# An antibody against a HicA family toxin

An arginine stood out from a helix at the centre of this site, offering both a positive tip and a long hydrocarbon stem. It belonged to a bacterial addiction module toxin of the HicA family, and the binder was an antibody Fv. All structures and outcomes here were a model's predictions, and none came from the bench.

Target sequence: MSDCSGRTGQELSRALEKIGFRVLRRRDEYLYLRHPDGRSTTVPTRDGERIGPGLLALILRDCELWRRQLAELL

Starting design: VH: EVQLVESGGGLVQPGGSLRLSCVASGLTIDDYDISWVRQAPGKGLEWVSAIMRNTGTTYYSDSVKGRFTISRDSSMNTLYLQMDSLRVEDTAVYFCARDPPRNYDYDSGGGVALAYWGQGTLVTVSS VL: QSVVTQPPSVSAAPGQKVTISCSGGSFDDEYVLISWYQQLPGTAPKLLIYDNNKRASGIPDRFSGSKSGTSATLDITGLQTGDEADYYCGTFDSSSPEIVFGGGTKLTVL

Modelled complex:
Amino acid sequence: MSDCSGRTGQELSRALEKIGFRVLRRRDEYLYLRHPDGRSTTVPTRDGERIGPGLLALILRDCELWRRQLAELL
Amino acid sequence: EVQLVESGGGLVQPGGSLRLSCVASGLTIDDYDISWVRQAPGKGLEWVSAIMRNTGTTYYSDSVKGRFTISRDSSMNTLYLQMDSLRVEDTAVYFCARDPPRNYDYDSGGGVALAYWGQGTLVTVSS
Amino acid sequence: QSVVTQPPSVSAAPGQKVTISCSGGSFDDEYVLISWYQQLPGTAPKLLIYDNNKRASGIPDRFSGSKSGTSATLDITGLQTGDEADYYCGTFDSSSPEIVFGGGTKLTVL
């Protein structure tokens, strides 16, 4: 079982910031994050809501980040 | 209209080389992670290689690692697969395919799958 | 590379329901996501289902997918002769961009 399960958008956003992503834009329910090398993603941040597996896979793919690497950042 | 069109297939001897092309229209190839997938005659699908859209990092199945090179040319809107040291077991139809459009909706998600496929180009490796 | 298993063939009459299975040892993991592809004779594969149970654009609701335990299924109801094709499951576990396909299932409508 991966430590990535059940994570919120806030937790994911904080993990991405540790590797150089920056929050560039905030909306009521979403954060837009950009890395200096051009990678970008959108992370939903409704309070208390967990990121589902499909959306998490998409965000990881955008970030070119794999499950083991993300687990190390959480 | 979105299209992916493969070309460059043909007959080649074992040990030979071929370069496949996948020309995109109606989309910019740099906006997608794109894969090559192959299918030997009468057999199933096998993922071969992918190139990541932002970093250009490349990935290969173990069966082709060291022999095949994926690349792209943004000015030609074209993906390539350079195939060297070809073997009989590389005989297949080669498809290029890309992921679905991004959708960050909490309920629907965009998913990671091969949503659009070209029609393929046949590579035959035979003496 | 992980092994993903499908029955080699299934058959059913027009109007009936058919279920195509796909199994793998890693399917218990919620991060392992299943997609389904239809390949009509002589054509490229077409995406039917992604993220285990979501239909791709333009796919009718008589196609549905699910994943439970070590197994995933594609259900086709109201079977039509035009559904005769090969069906593949693809697995994605977020360890790389690789999709691992099952061996395929030939559906005969008779």

Numbering is sequential along each chain. Antibody residues are marked heavy-chain or light-chain, and all others, including that arginine, R61, are the target's. Each variant was compared with the best design so far, the parent sequence.

## The arginines and the central helix

The first variant, heavy-chain V to E at position 112 with light-chain S to D at position 95, was predicted to improve binding. In CDR-H3, the glutamate kept valine's contacts with A57 and R61 and added a salt bridge to R61. In CDR-L3, the aspartate paired with R67 and R68, where serine had only grazed W66. Either acid may have suited this basic surface, and both entered the parent sequence.

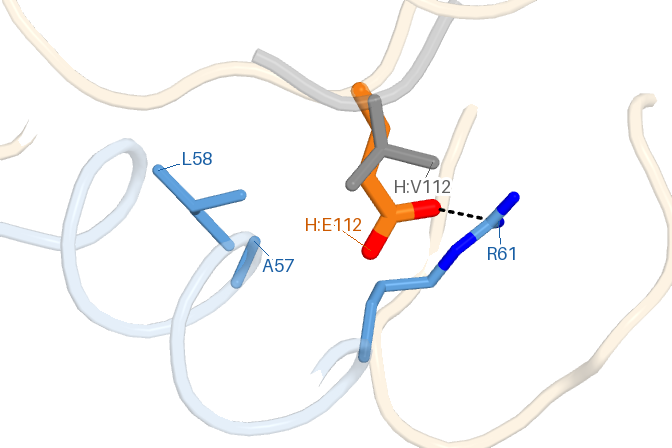
Heavy-chain V to E at position 112 beside A57, L58 and R61, with the old side chain gray, the new one orange and target residues blue. Only one of the repeated predictions is pictured each time, with dashes for its possible hydrogen bonds; the text follows the consensus of the predictions, so the two can differ.

Heavy-chain G to P at position 110 and G to D at position 111, with light-chain Y to W at position 31, were expected to hurt badly. The proline made no lasting contact, and the aspartate lost glycine's backbone hydrogen bond to G54. The CDR-L1 tryptophan reached C4 and S5 but left R67. The loop may have needed glycine's flexibility.

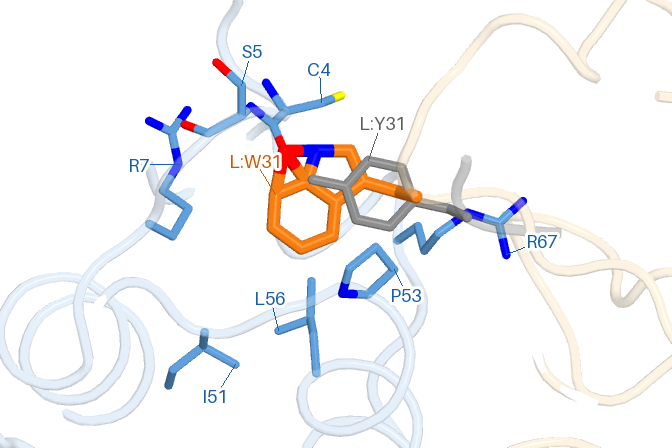
Light-chain Y to W at position 31, with C4, S5, P53, L56 and R67.

A variant combining heavy-chain Y to L at position 104 with light-chain D to E at position 51 and S to L at position 96 was predicted to bind far more weakly. No reliable complex emerged. The tyrosine had lain against T42, L55, L58 and I59 and hydrogen-bonded to D62, while both light-chain residues had been peripheral, making its loss the likeliest cause.

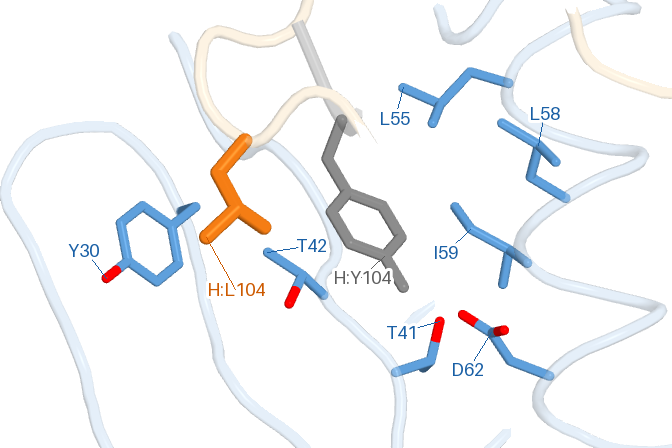
Heavy-chain Y to L at position 104 among T42, L55, L58, I59 and D62.

Light-chain Y to E at position 31 and S to I at position 94 were predicted to impair binding. The glutamate hydrogen-bonded to S2 and S5 but gave up the ring's contacts with P53 and L56, a nonpolar patch ill suited to a charge. The isoleucine merely brushed R67.

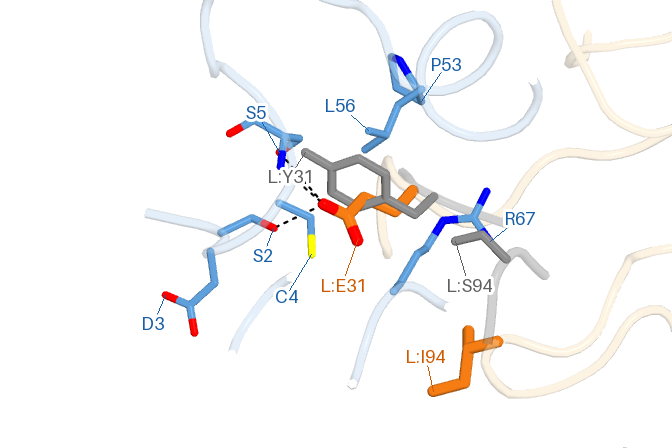
Light-chain Y to E at position 31 and S to I at position 94, near S2, S5, P53, L56 and R67.

## The strands and the loops around them

Heavy-chain N to Y at position 54 and Y to F at position 59, with light-chain P to D at position 97, were expected to hurt. In CDR-H2, the new tyrosine met G38, R39 and E64, and phenylalanine stayed against W66. The aspartate traded proline's W66 contact for a salt bridge to R67. However, the antibody shifted, separating heavy-chain R53 from D62 and bringing heavy-chain D33 near the like-charged E64.

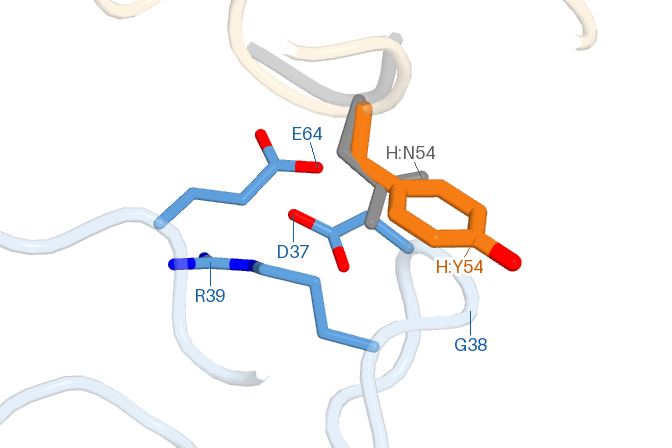
Heavy-chain N to Y at position 54 near G38, R39 and E64, with the old binder overlaid on the new pose.

Pairing heavy-chain Y to L at position 104 with light-chain S to I at position 94 was predicted to impair binding severely. Again the model could not place the antibody reliably. The isoleucine had previously allowed docking, which pointed toward the missing tyrosine.

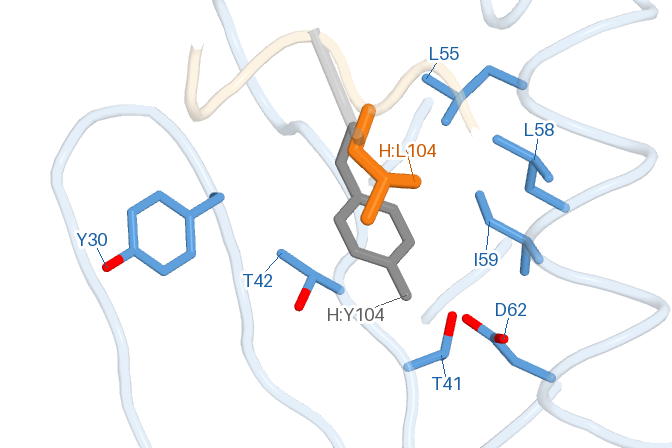
Heavy-chain Y to L at position 104, with T42, L55, L58, I59 and D62.

The heavy-chain mutations D to N at position 33, Y to R at position 104 and E to I at position 112 were together expected to hurt greatly. Neutralizing the acids, the former in CDR-H1, removed their salt bridges to R61. The arginine found no steady partner to replace the tyrosine's contacts.

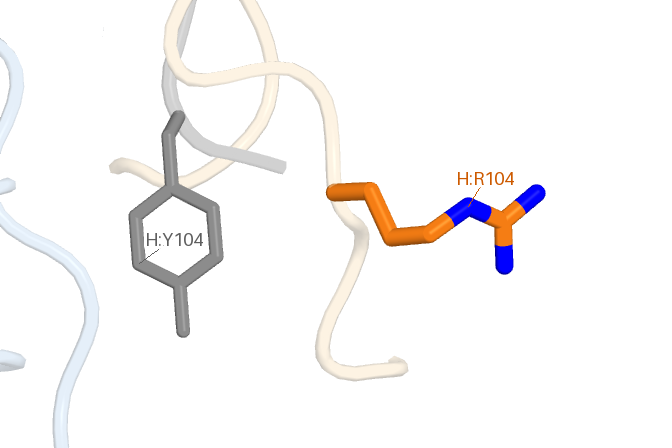
Heavy-chain Y to R at position 104, with the old binder overlaid on the new pose and no target residue close enough to draw.

Heavy-chain Y to Q at position 106 left predicted binding about the same. Glutamine lost contact with I51 but still lay along P44, R46 and E49 and hydrogen-bonded to the target's backbone. This edge apparently did not require a ring. The parent sequence kept tyrosine.

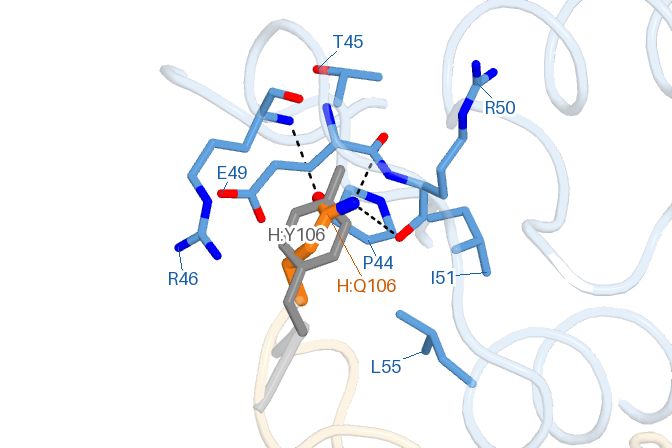
Heavy-chain Y to Q at position 106 beside P44, R46, E49, R50 and I51.

With heavy-chain T to E at position 55 and light-chain S to T at position 96, the antibody was predicted to bind much more weakly. The original threonine had touched R39 and hydrogen-bonded to E64. Glutamate lost those contacts and approached D37, suggesting repulsion, while the light-chain position remained peripheral.

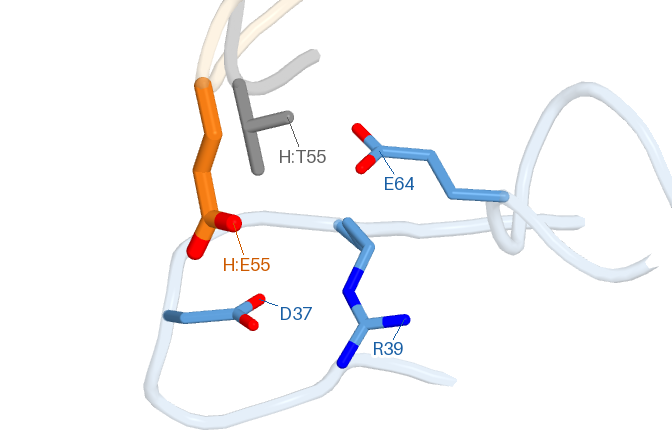
Heavy-chain T to E at position 55 near D37, R39 and E64.

Heavy-chain M to E at position 52 was, by itself, expected to hurt severely. Methionine had rested against E64, and without it no dependable docking was found. Setting one carboxylate against another was a plausible cause.

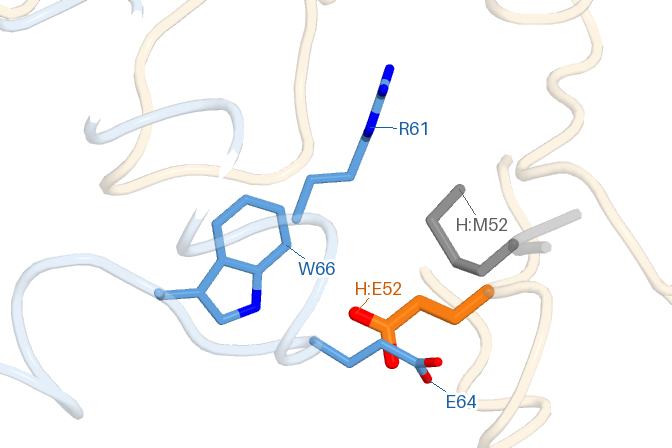
Heavy-chain M to E at position 52, with R61, E64 and W66.

## From D62 to R68

The single heavy-chain mutation Y to F at position 104 was predicted to impair binding greatly. Phenylalanine lacks only the hydroxyl, yet both the D62 hydrogen bond and the helix contacts vanished, leaving a faint touch on T42. The hydroxyl probably held the ring in place, consistent with the leucine and arginine variants.

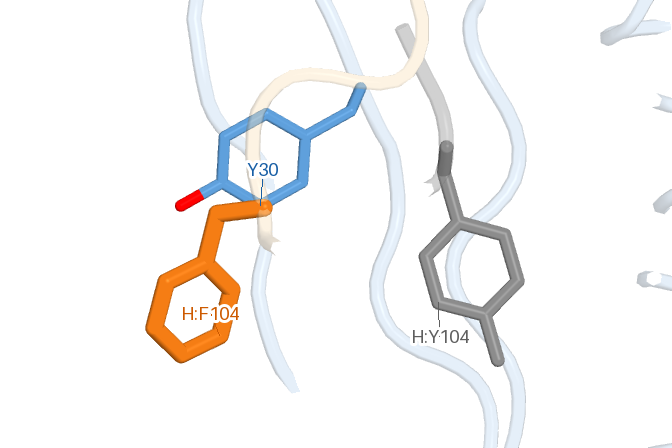
Heavy-chain Y to F at position 104 near the target's Y30, with the old binder overlaid on the new pose.

Light-chain S to D at position 94 was predicted to improve binding. Serine had only skimmed the stretch around W66. Aspartate lay against R67 and R68, made backbone hydrogen bonds with both and formed a salt bridge to R68. Its charge seemed well matched to these arginines, and it joined the parent sequence.

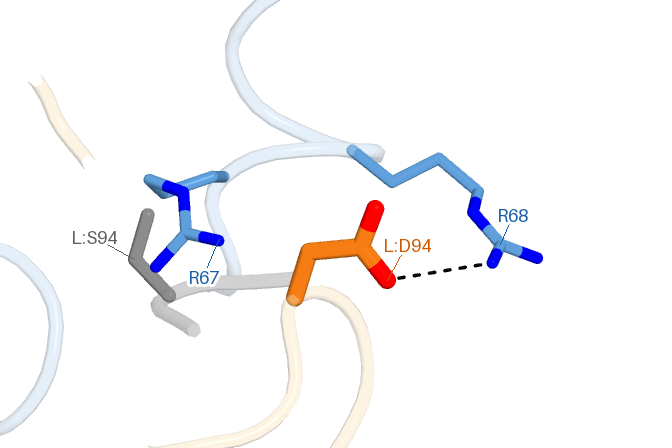
Light-chain S to D at position 94 beside R67 and R68, with the old binder overlaid on the new pose.

Heavy-chain D to R at position 33, R to Y at position 102 and G to A at position 110 were expected to hurt badly. The first two mutations removed salt bridges to R61 and D62 respectively, and the new tyrosine leaned on R61. Alanine only grazed L58, but the antibody shifted and heavy-chain Y104 lost its D62 hydrogen bond.

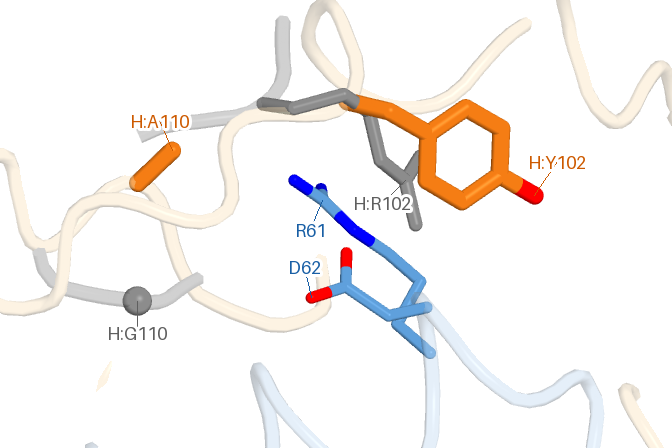
Heavy-chain R to Y at position 102 and G to A at position 110 near R61 and D62, with the old binder overlaid on the new pose.

A variant with light-chain Y to L at position 31, D to W at position 94 and S to V at position 96 was predicted to bind far more weakly. Leucine preserved the P53 and L56 contacts, and valine found no lasting partner. Tryptophan reached A57, L60 and W66 but abandoned R67 and R68, probably a costly exchange.

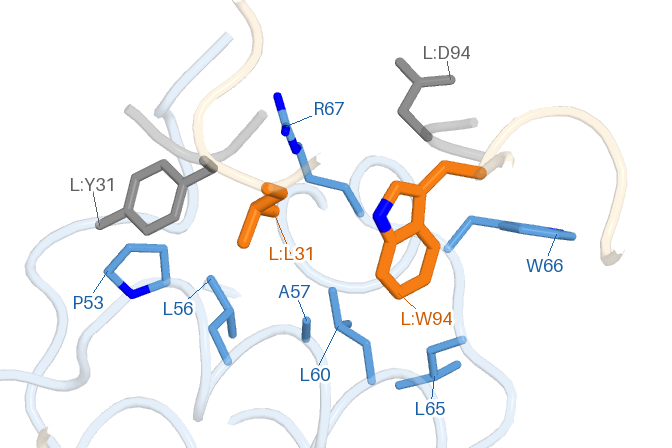
Light-chain Y to L at position 31 and D to W at position 94, with P53, L56, A57, L60, W66 and R67.

## Around R61

Heavy-chain E to V at position 112 with light-chain F to L at position 92 made little difference to predicted binding. Valine gave up the R61 salt bridge but added contact with L58, while leucine fell short of the phenylalanine's contact with R61. Neither was kept.

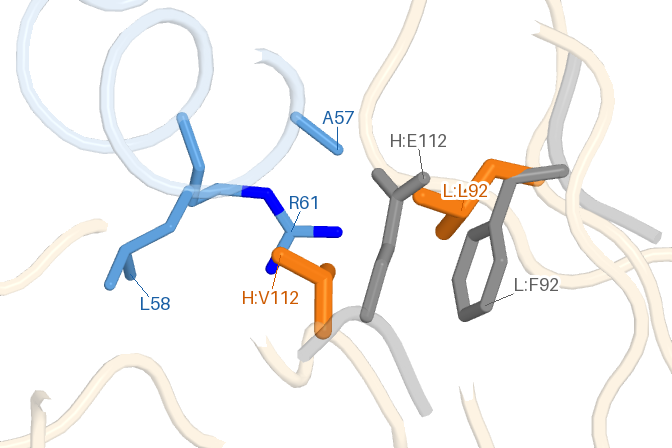
Heavy-chain E to V at position 112 and light-chain F to L at position 92, near A57, L58 and R61.

Heavy-chain D to R at position 33 and R to Y at position 102 were expected neither to help nor to hurt, and the parent sequence stood. R61 lost its salt bridges to heavy-chain positions 33 and 112 but gained heavy-chain D99 as a partner, along with the tyrosine ring. This variant lacked only the alanine of the earlier triple mutant, implicating heavy-chain position 110 in that loss.

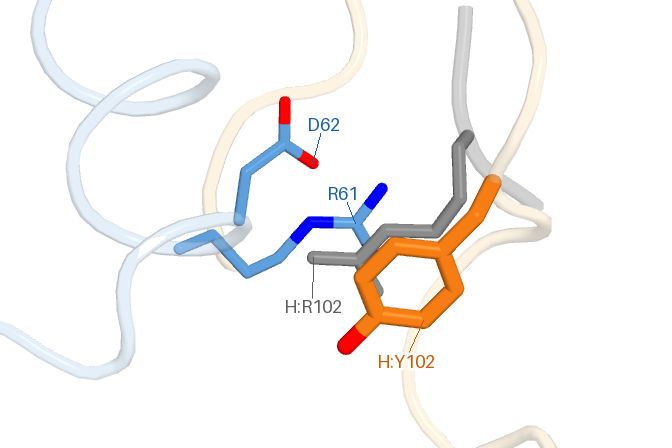
Heavy-chain R to Y at position 102 beside R61 and D62, with the old binder overlaid on the new pose.

Heavy-chain R to H at position 53 and light-chain Y to M at position 31 were predicted to impair binding. The shorter, mostly neutral histidine lost the D62 salt bridge. Methionine retained P53 and L56 and reached C4 and S5, so the contacts did not settle which mutation mattered.

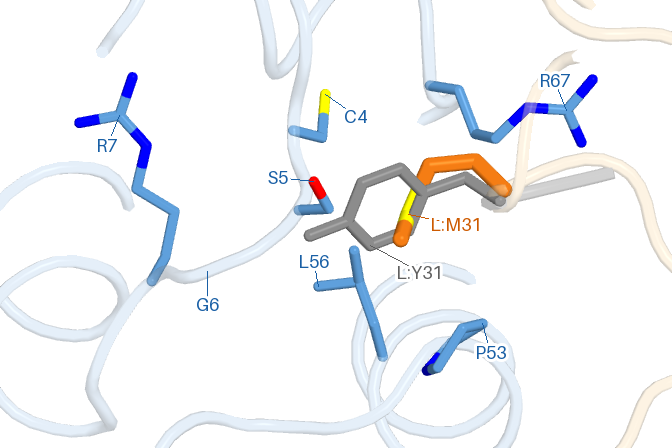
Light-chain Y to M at position 31 near C4, S5, P53 and L56.

Combining heavy-chain D to R at position 33, R to Y at position 102 and E to V at position 112 gave a variant predicted to bind more tightly. Salt bridges from the old residues disappeared, but the new side chains all lay against R61, which paired with heavy-chain D99. Valine, also touching A57 and L58, was the only difference from the neutral double mutant. With heavy-chain D99 supplying the countercharge, a nonpolar residue probably fitted better than glutamate. All three mutations were kept.

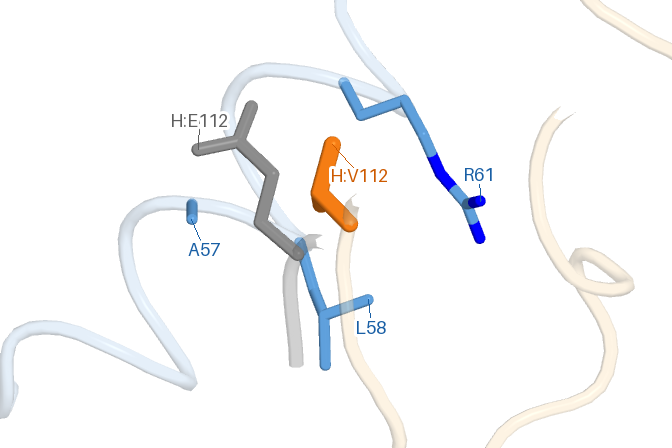
Heavy-chain E to V at position 112 beside A57, L58 and R61.

## What the target wanted

That variant was the best overall, predicted to bind far more tightly than the starting design.

Final design: VH: EVQLVESGGGLVQPGGSLRLSCVASGLTIDDYRISWVRQAPGKGLEWVSAIMRNTGTTYYSDSVKGRFTISRDSSMNTLYLQMDSLRVEDTAVYFCARDPPYNYDYDSGGGVALAYWGQGTLVTVSS VL: QSVVTQPPSVSAAPGQKVTISCSGGSFDDEYVLISWYQQLPGTAPKLLIYDNNKRASGIPDRFSGSKSGTSATLDITGLQTGDEADYYCGTFDDDSPEIVFGGGTKLTVL

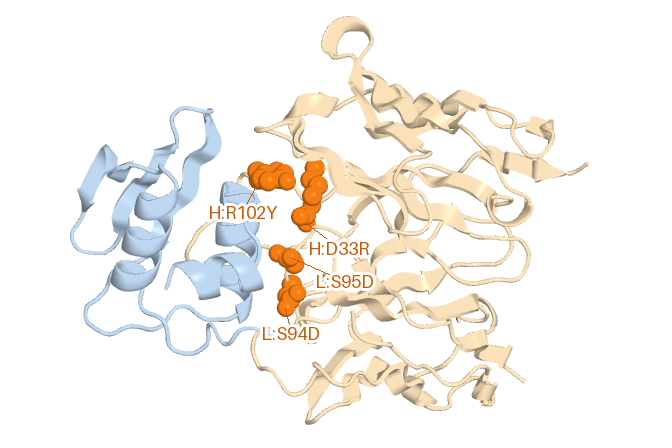
The final complex, with the target pale blue, the binder pale orange and side chains that differ from the start as orange spheres.

The predictions favored tyrosine at heavy-chain position 104, with its ring on the helix and its hydroxyl on D62. They favored surrounding R61 with heavy-chain R33, Y102 and V112, adopted as a set, while heavy-chain D99 met its charge. Aspartates at light-chain positions 94 and 95 suited the R67 and R68 region, with firmer evidence for the former. Light-chain Y31 covered P53 and L56, and uncharged heavy-chain M52 and T55 suited E64.

The predictions argued against acids facing E64 or D37, any side chain at heavy-chain G110, bulky nonpolar residues at light-chain position 94, and every tested replacement of heavy-chain Y104.